The target is a cupin domain protein from a gammaproteobacterium, annotated as containing an (S)-ureidoglycine aminohydrolase cupin domain. The site is a stretch of beta strands and neighboring loops, where aromatic side chains lie among exposed backbone groups and a few acidic residues.

Target sequence: MVNNTGFLKTTVNANEYEPFMIGDKQAGEVHWLGTTNSSDLPTFSGLWRCEPMKFDYEFPGDEYIHVLEGSLLIETETENYNLNKGDVVLFHKGIKSVWTIKSSFKKFFVIDNC

The starting design is a helical minibinder of 75 residues: SKYQRLKKAIEEFVPYAKEQGLKSLASIFEQDLAQYEFNSEKEFRAVMQLIDFMAKAMNPKVREKLEELLDEALN

Structure prediction before any mutation:
Amino acid sequence: MVNNTGFLKTTVNANEYEPFMIGDKQAGEVHWLGTTNSSDLPTFSGLWRCEPMKFDYEFPGDEYIHVLEGSLLIETETENYNLNKGDVVLFHKGIKSVWTIKSSFKKFFVIDNC
Amino acid sequence: SKYQRLKKAIEEFVPYAKEQGLKSLASIFEQDLAQYEFNSEKEFRAVMQLIDFMAKAMNPKVREKLEELLDEALN
């Protein structure tokens, strides 16, 4: 199913961010690119940035991450992952994690199968 | 129909988001969510799931406005 008939563009240099909330707590800021639905469940994409902090995050979908700036530690039940500028990774839906932002961080993300 | 009412609520949220300075959020609603065909229950639920996810990430003031528009449109 195609849910979008146009062209969507942003840039990693975008400066239009809004607060991103997890529960009552702000966990960084988001700049949305768009959504698509090539399956029964929606997909979204965008940029996310965050200054150093620590928070719990359960992956609401399959999340592809391309680290654009900074460093992030993701701790899961099985392993810990250090992510740095240039890394491209995938975490599957349902993984429970704790995120520690080590330095001013920015990623491009796609969250699929939400 | 509820499909057309949902589409209308999405379109009504756009000027509010722009007034709040939320250009990327407004762009999603205007150029992406409003482009769904809205001709099946499957699409309706997919769009509602996406809206629900994004609403949880919105600041409370913006989330309340979106919820108001959806409530008025859907019941």

All structures and binding changes described here come from computational modelling, not from measurement.

At the start, the binder's second helix lies along target residues His31 to Thr35, while its third helix meets the target's Phe20, Met21, Pro42 and Phe44. Each mutant is made from the running best, initially the starting design, and compared with it.

Leucine in place of Ala57, in the binder's third helix, leaves predicted binding about as it is. Alanine already rests against target Phe20 and forms a backbone hydrogen bond with Met21. Leucine keeps both and reaches target Trp32, but polar contacts with target Thr35 and Asp40 are lost elsewhere, perhaps cancelling the gain. Alanine stays.

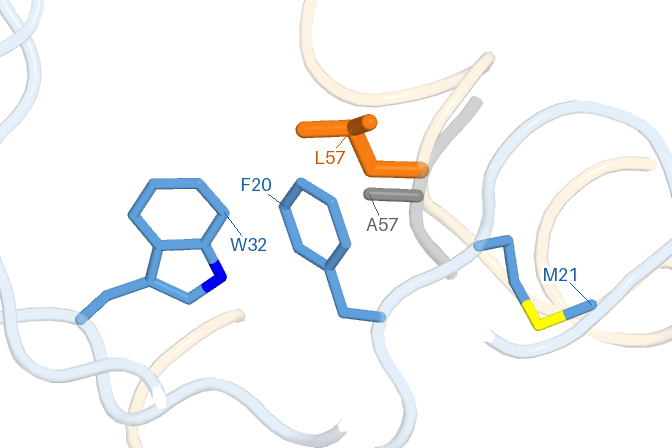
Leucine in place of Ala57, with the old side chain gray, the new one orange, and target Phe20, Met21 and Trp32 blue. These views use one predicted model apiece and draw its polar contacts as dashes; the text counts only contacts that most of the models share.

The predicted affinity with phenylalanine in place of Lys56 trails that of the running best. This third-helix lysine only grazes target Met21. The mutant cannot be placed reliably on the target, so there are no contacts to explain the decline, and it is dropped.

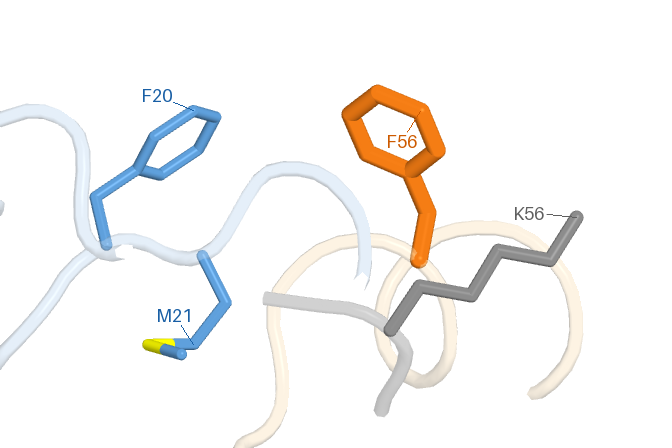
Phenylalanine in place of Lys56, with target Phe20 and Met21.

Modelled on the target, the mutant with isoleucine in place of Ala57 seems no different as a binder. Like leucine, it adds target Trp32 to the existing contacts with Phe20 and Met21. More hydrophobic bulk here apparently buys little, and it is not kept.

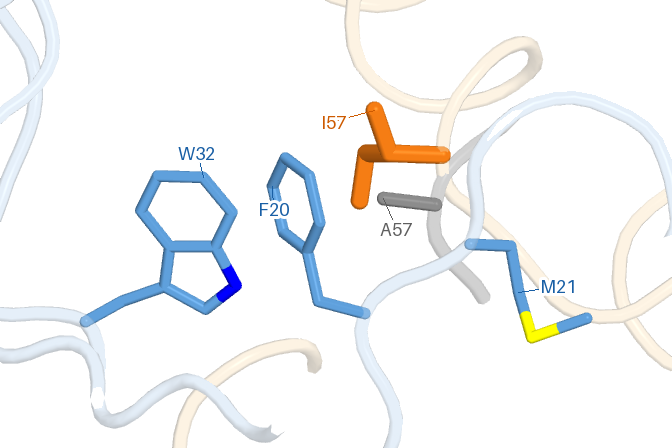
Isoleucine in place of Ala57, with target Phe20, Met21 and Trp32.

Methionine in place of Glu37 leaves the binder's computed hold much as it was. Neither side chain makes a lasting contact with the target from this loop, which probably explains why trading a charge for a hydrophobic group matters so little. Glutamate remains.

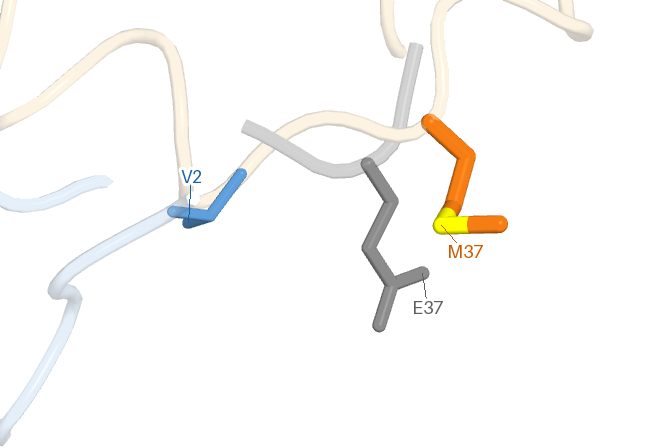
Methionine in place of Glu37, with target Val2.

Aspartate in place of Lys42, in the third helix, leaves predicted binding essentially unchanged. Lysine forms a salt bridge with target Asp40, whereas aspartate has no steady partner. The bridge seems to contribute little, as is common for ion pairs that compete with water. The running best keeps its lysine.

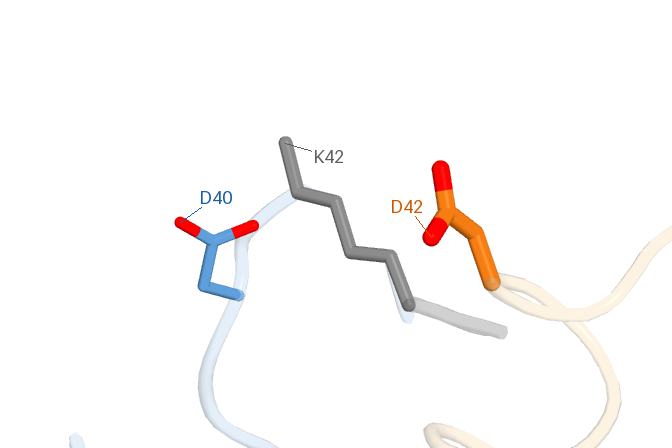
Aspartate in place of Lys42, with target Asp40.

The affinity expected from glutamate in place of Leu25 roughly equals that of the running best. This second-helix position gives up contact with target Trp32 and sets a negative charge beside target Glu18. Both changes look unfavorable, but new contacts from binder Gln31 to target Leu8 and the Thr35 backbone may compensate. The mutation is not carried forward.

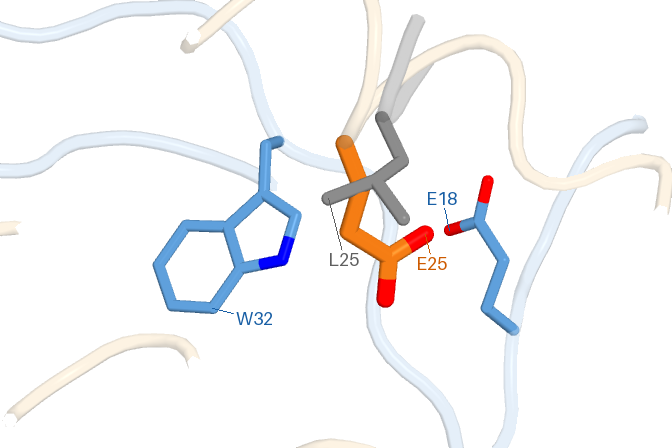
Glutamate in place of Leu25, with target Glu18 and Trp32.

With phenylalanine in place of Ile28, the modelled binder appears neither stronger nor weaker. From the second helix, isoleucine lies against target Trp32 and Gly34, and the ring covers these plus Thr35. Meanwhile binder Ser24 loses its packing against Trp32. Either hydrophobic residue seems to serve, and isoleucine stays.

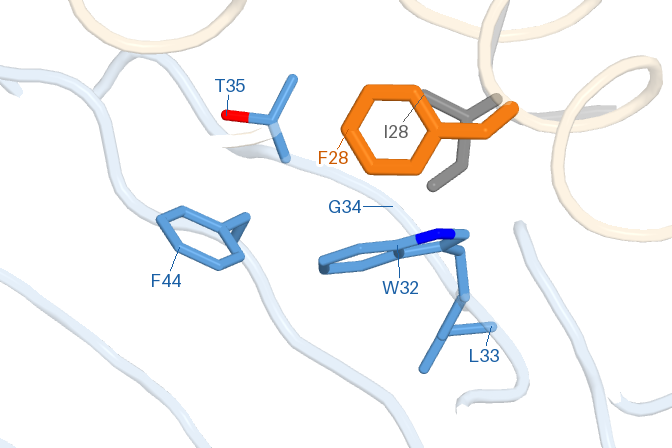
Phenylalanine in place of Ile28, with target Trp32, Gly34, Thr35 and Phe44.

Threonine in place of Asn59 makes the predicted hold on the target tighter. In the loop after the third helix, asparagine scarcely reaches target Met21, while threonine settles against both Pro19 and Met21. Its methyl group plausibly suits these nonpolar side chains better than an amide does. This mutant becomes the running best.

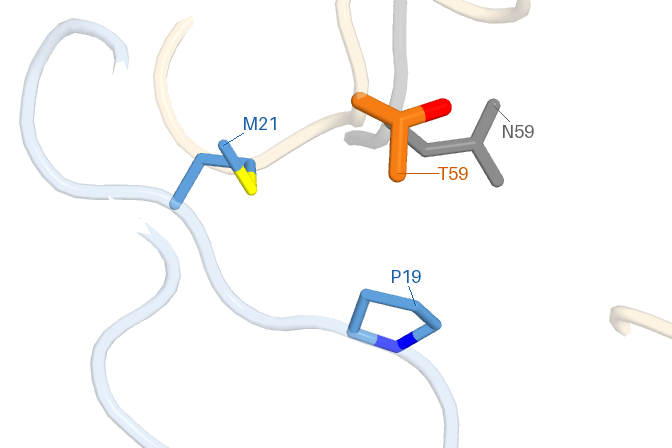
Threonine in place of Asn59, with target Pro19 and Met21.

Leucine in place of Phe53, in the third helix, strengthens predicted binding. The ring contacts target Phe44 and Pro60; leucine keeps Phe44 and exchanges Pro60 for Cys114. Elsewhere, binder Asp32 gains contact with target Leu8, and binder Tyr36 gains a hydrogen bond to target Thr35. The smaller side chain may let the binder seat itself better. It is carried forward alongside Thr59.

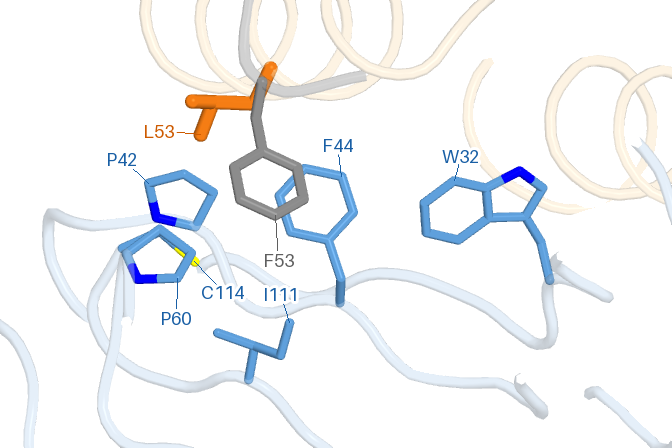
Leucine in place of Phe53, with target residues including Phe44, Pro60 and Cys114.

The computed affinity with alanine in place of the binder's Leu33 falls short of the running best. This second-helix leucine only brushes target Thr35, and alanine makes no steady contact. Yet the pose shifts, and hydrogen bonds from binder Lys23 to target Glu18 and from binder Asp32 to the target's Thr35 backbone disappear. Leucine may help to hold the helix in position, and it is retained.

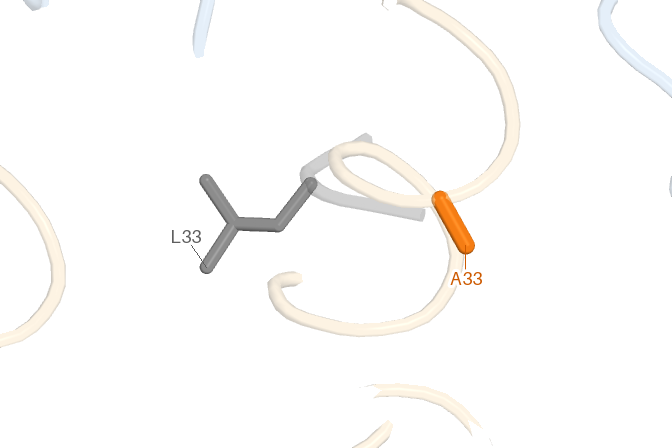
Alanine in place of binder Leu33, with the old binder laid onto the new pose and no target residue near enough to draw.

The mutant with histidine in place of Ser24 is modelled as a far weaker binder. Serine, early in the second helix, hydrogen bonds to target Glu18 and to the backbone of Trp32. Histidine keeps the main-chain bond to Glu18 and the contact with target His31 but loses those side-chain bonds. Further along, binder Ile28 and Asp32 lose packing against target Gly34 and Thr35, respectively. A small hydroxyl seems to fit where a ring cannot, so serine stays.

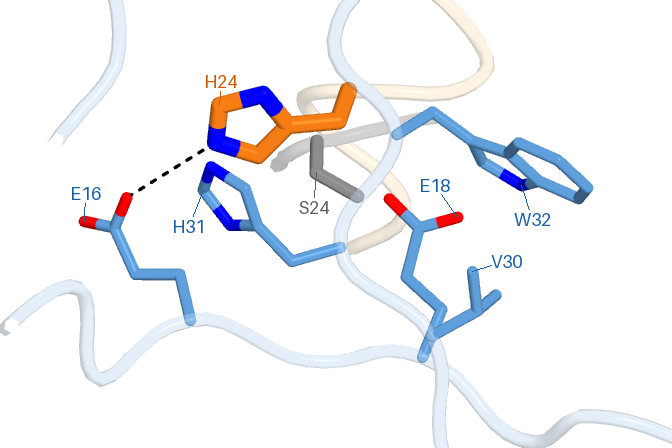
Histidine in place of Ser24, with target residues including Glu18, His31 and Trp32.

Isoleucine in place of Ala57, now in a binder carrying Leu53 and Thr59, leaves the predicted hold looser. It again adds target Trp32 to its contacts, but this time the second helix loses contacts with target Glu16, His31 and Leu8, despite some gains elsewhere. Since the same mutation is neutral in the starting design, the revised interface may be less able to absorb extra bulk. Alanine is kept.

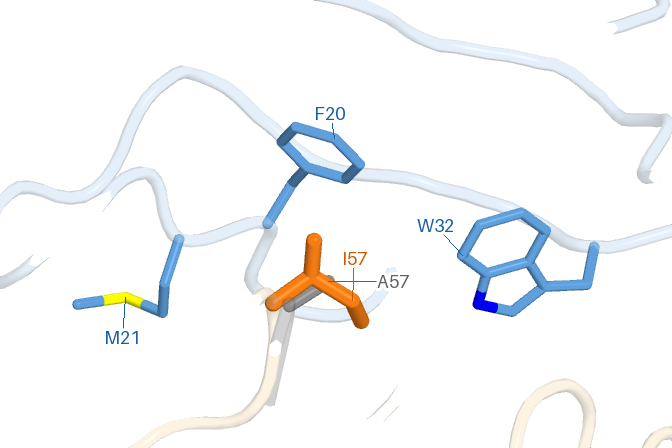
Isoleucine in place of Ala57, shown beside target Phe20, Met21 and Trp32.

Phenylalanine in place of Tyr36 weakens predicted binding. From the loop after the second helix, tyrosine lies against target Met1 and Asn3 and hydrogen bonds to Thr35. Phenylalanine loses these contacts and meets target Asn37 instead. The residues differ only by a hydroxyl, which probably helps to locate the ring in this design. Tyrosine remains.

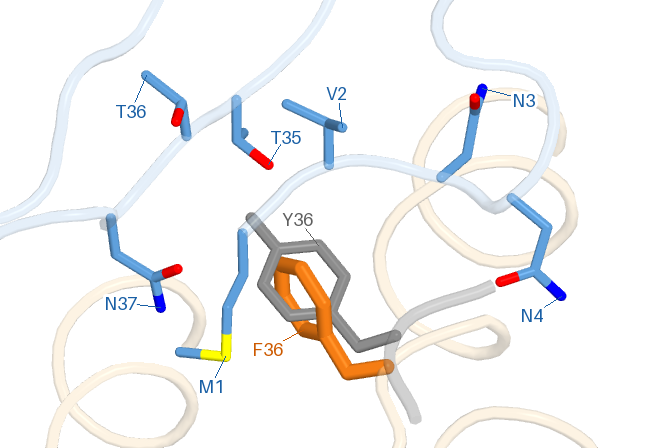
Phenylalanine in place of Tyr36, with target residues including Met1, Asn3, Thr35 and Asn37.

The affinity computed for isoleucine in place of Leu50 about matches that of the running best. Both isomers reach from the third helix to target Thr35, Pro42 and Phe44, suggesting that this patch tolerates either branching pattern. Some packing is gained elsewhere, while hydrogen bonds from binder Asp32 and Tyr36 to target Thr35 are lost. Leucine stays.

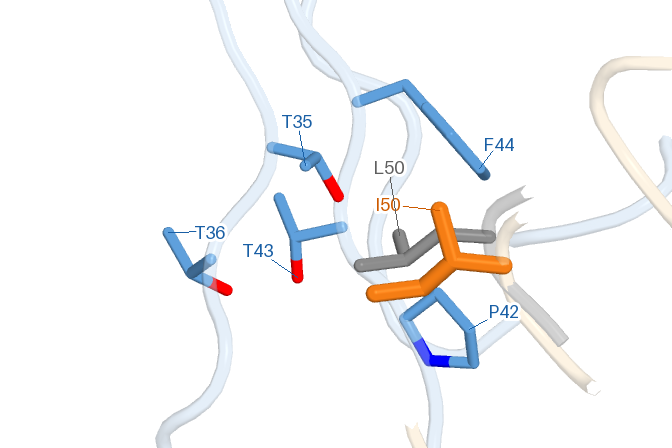
Isoleucine in place of Leu50, with target residues including Thr35, Pro42 and Phe44.

With valine in place of Asp32, in the second helix, the modelled binder appears stronger. Aspartate hydrogen bonds to target Asn3 and Thr35 and touches Leu8, whereas valine only skims Thr35. Binder Gln31 gains contacts with target Leu8 and the Leu33 backbone, but it does so too in the weaker mutant with alanine at binder position 33, so the contacts alone do not explain the gain. Possibly the aspartate's bonds fail to repay the cost of stripping water from its charge. Valine joins the running best.

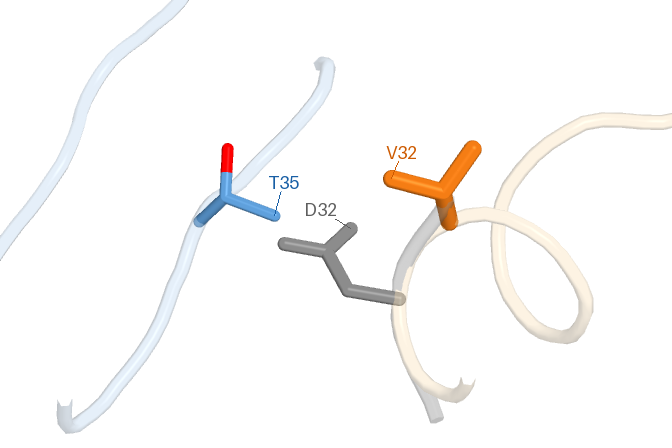
Valine in place of Asp32, with target Thr35 and the old binder laid onto the new pose.

Phenylalanine in place of Lys56, made in this updated binder, leaves the predicted hold far looser. Where lysine hardly meets target Met21, phenylalanine contacts Phe20, Ile22, Tyr57 and Pro60 and forms a backbone hydrogen bond with Met21. However, binder Ala57 loses both its contact with Phe20 and its own bond to Met21, and binder Thr59 comes away from Met21. The ring seems to displace interactions worth more than those it adds, and it is rejected.

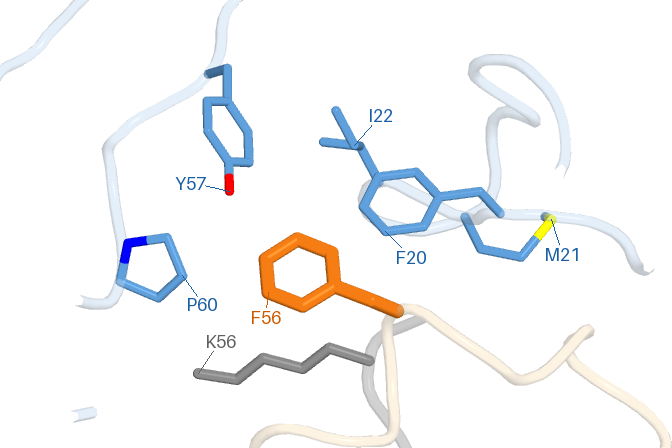
Phenylalanine in place of Lys56, with target Phe20, Met21, Ile22, Tyr57 and Pro60.

Lysine in place of Gln49, in the third helix, leaves predicted binding about the same. Both side chains lean on target Pro42, but only glutamine hydrogen bonds to the backbone of target Cys114. That bond appears dispensable, though lysine offers no advantage and is not adopted.

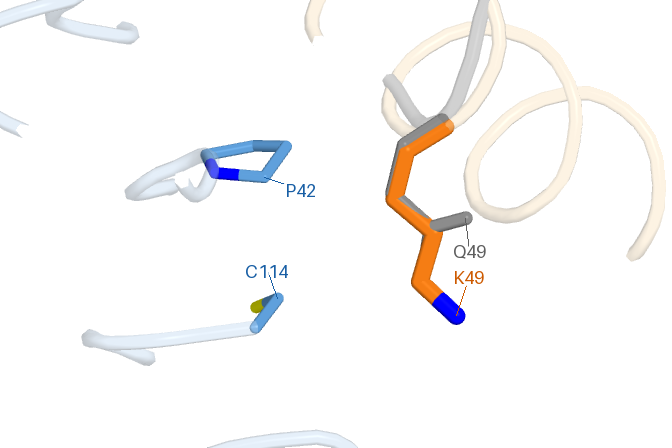
Lysine in place of Gln49, with target Pro42 and Cys114.

The best design overall carries valine in place of Asp32, leucine in place of Phe53 and threonine in place of Asn59. It is predicted to bind far better than the starting design, and its interface is modelled with confidence.

Final sequence: SKYQRLKKAIEEFVPYAKEQGLKSLASIFEQVLAQYEFNSEKEFRAVMQLIDLMAKAMTPKVREKLEELLDEALN

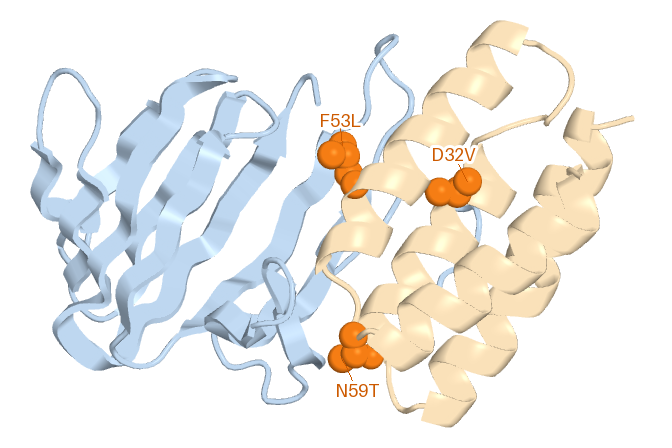
The whole final complex, with the target pale blue, the binder pale orange and the side chains that differ from the start as orange spheres.

The predictions favor a binder whose second helix hydrogen bonds to the target's exposed backbone while nonpolar side chains cover the nearby aromatics. Binder position 24 is best served by serine, whose small hydroxyl reaches target Glu18 and the Trp32 backbone. In the final model, binder Gln31 and Gln35 continue this bonding along target Leu33, Thr35 and Asn37, though neither is tested by mutation. Binder position 28 takes isoleucine or phenylalanine against target Trp32, position 32 prefers valine to aspartate, and position 36 prefers tyrosine to phenylalanine, at least alongside Asp32.

On the third helix, the predictions favor medium aliphatic residues around target Phe44: leucine or isoleucine at binder position 50 and leucine at 53. Alanine suffices at binder position 57, where the backbone pairs with target Met21, and threonine at 59 covers target Pro19 and Met21. Charge changes at binder positions 25, 37, 42 and 49 make little computed difference. The changes to avoid are histidine at 24, alanine at 33, phenylalanine at 56, and isoleucine at 57 once Leu53 and Thr59 are present. Added contacts do not reliably improve predicted binding at this site, least of all when they displace the existing ones around target Phe20 and Met21.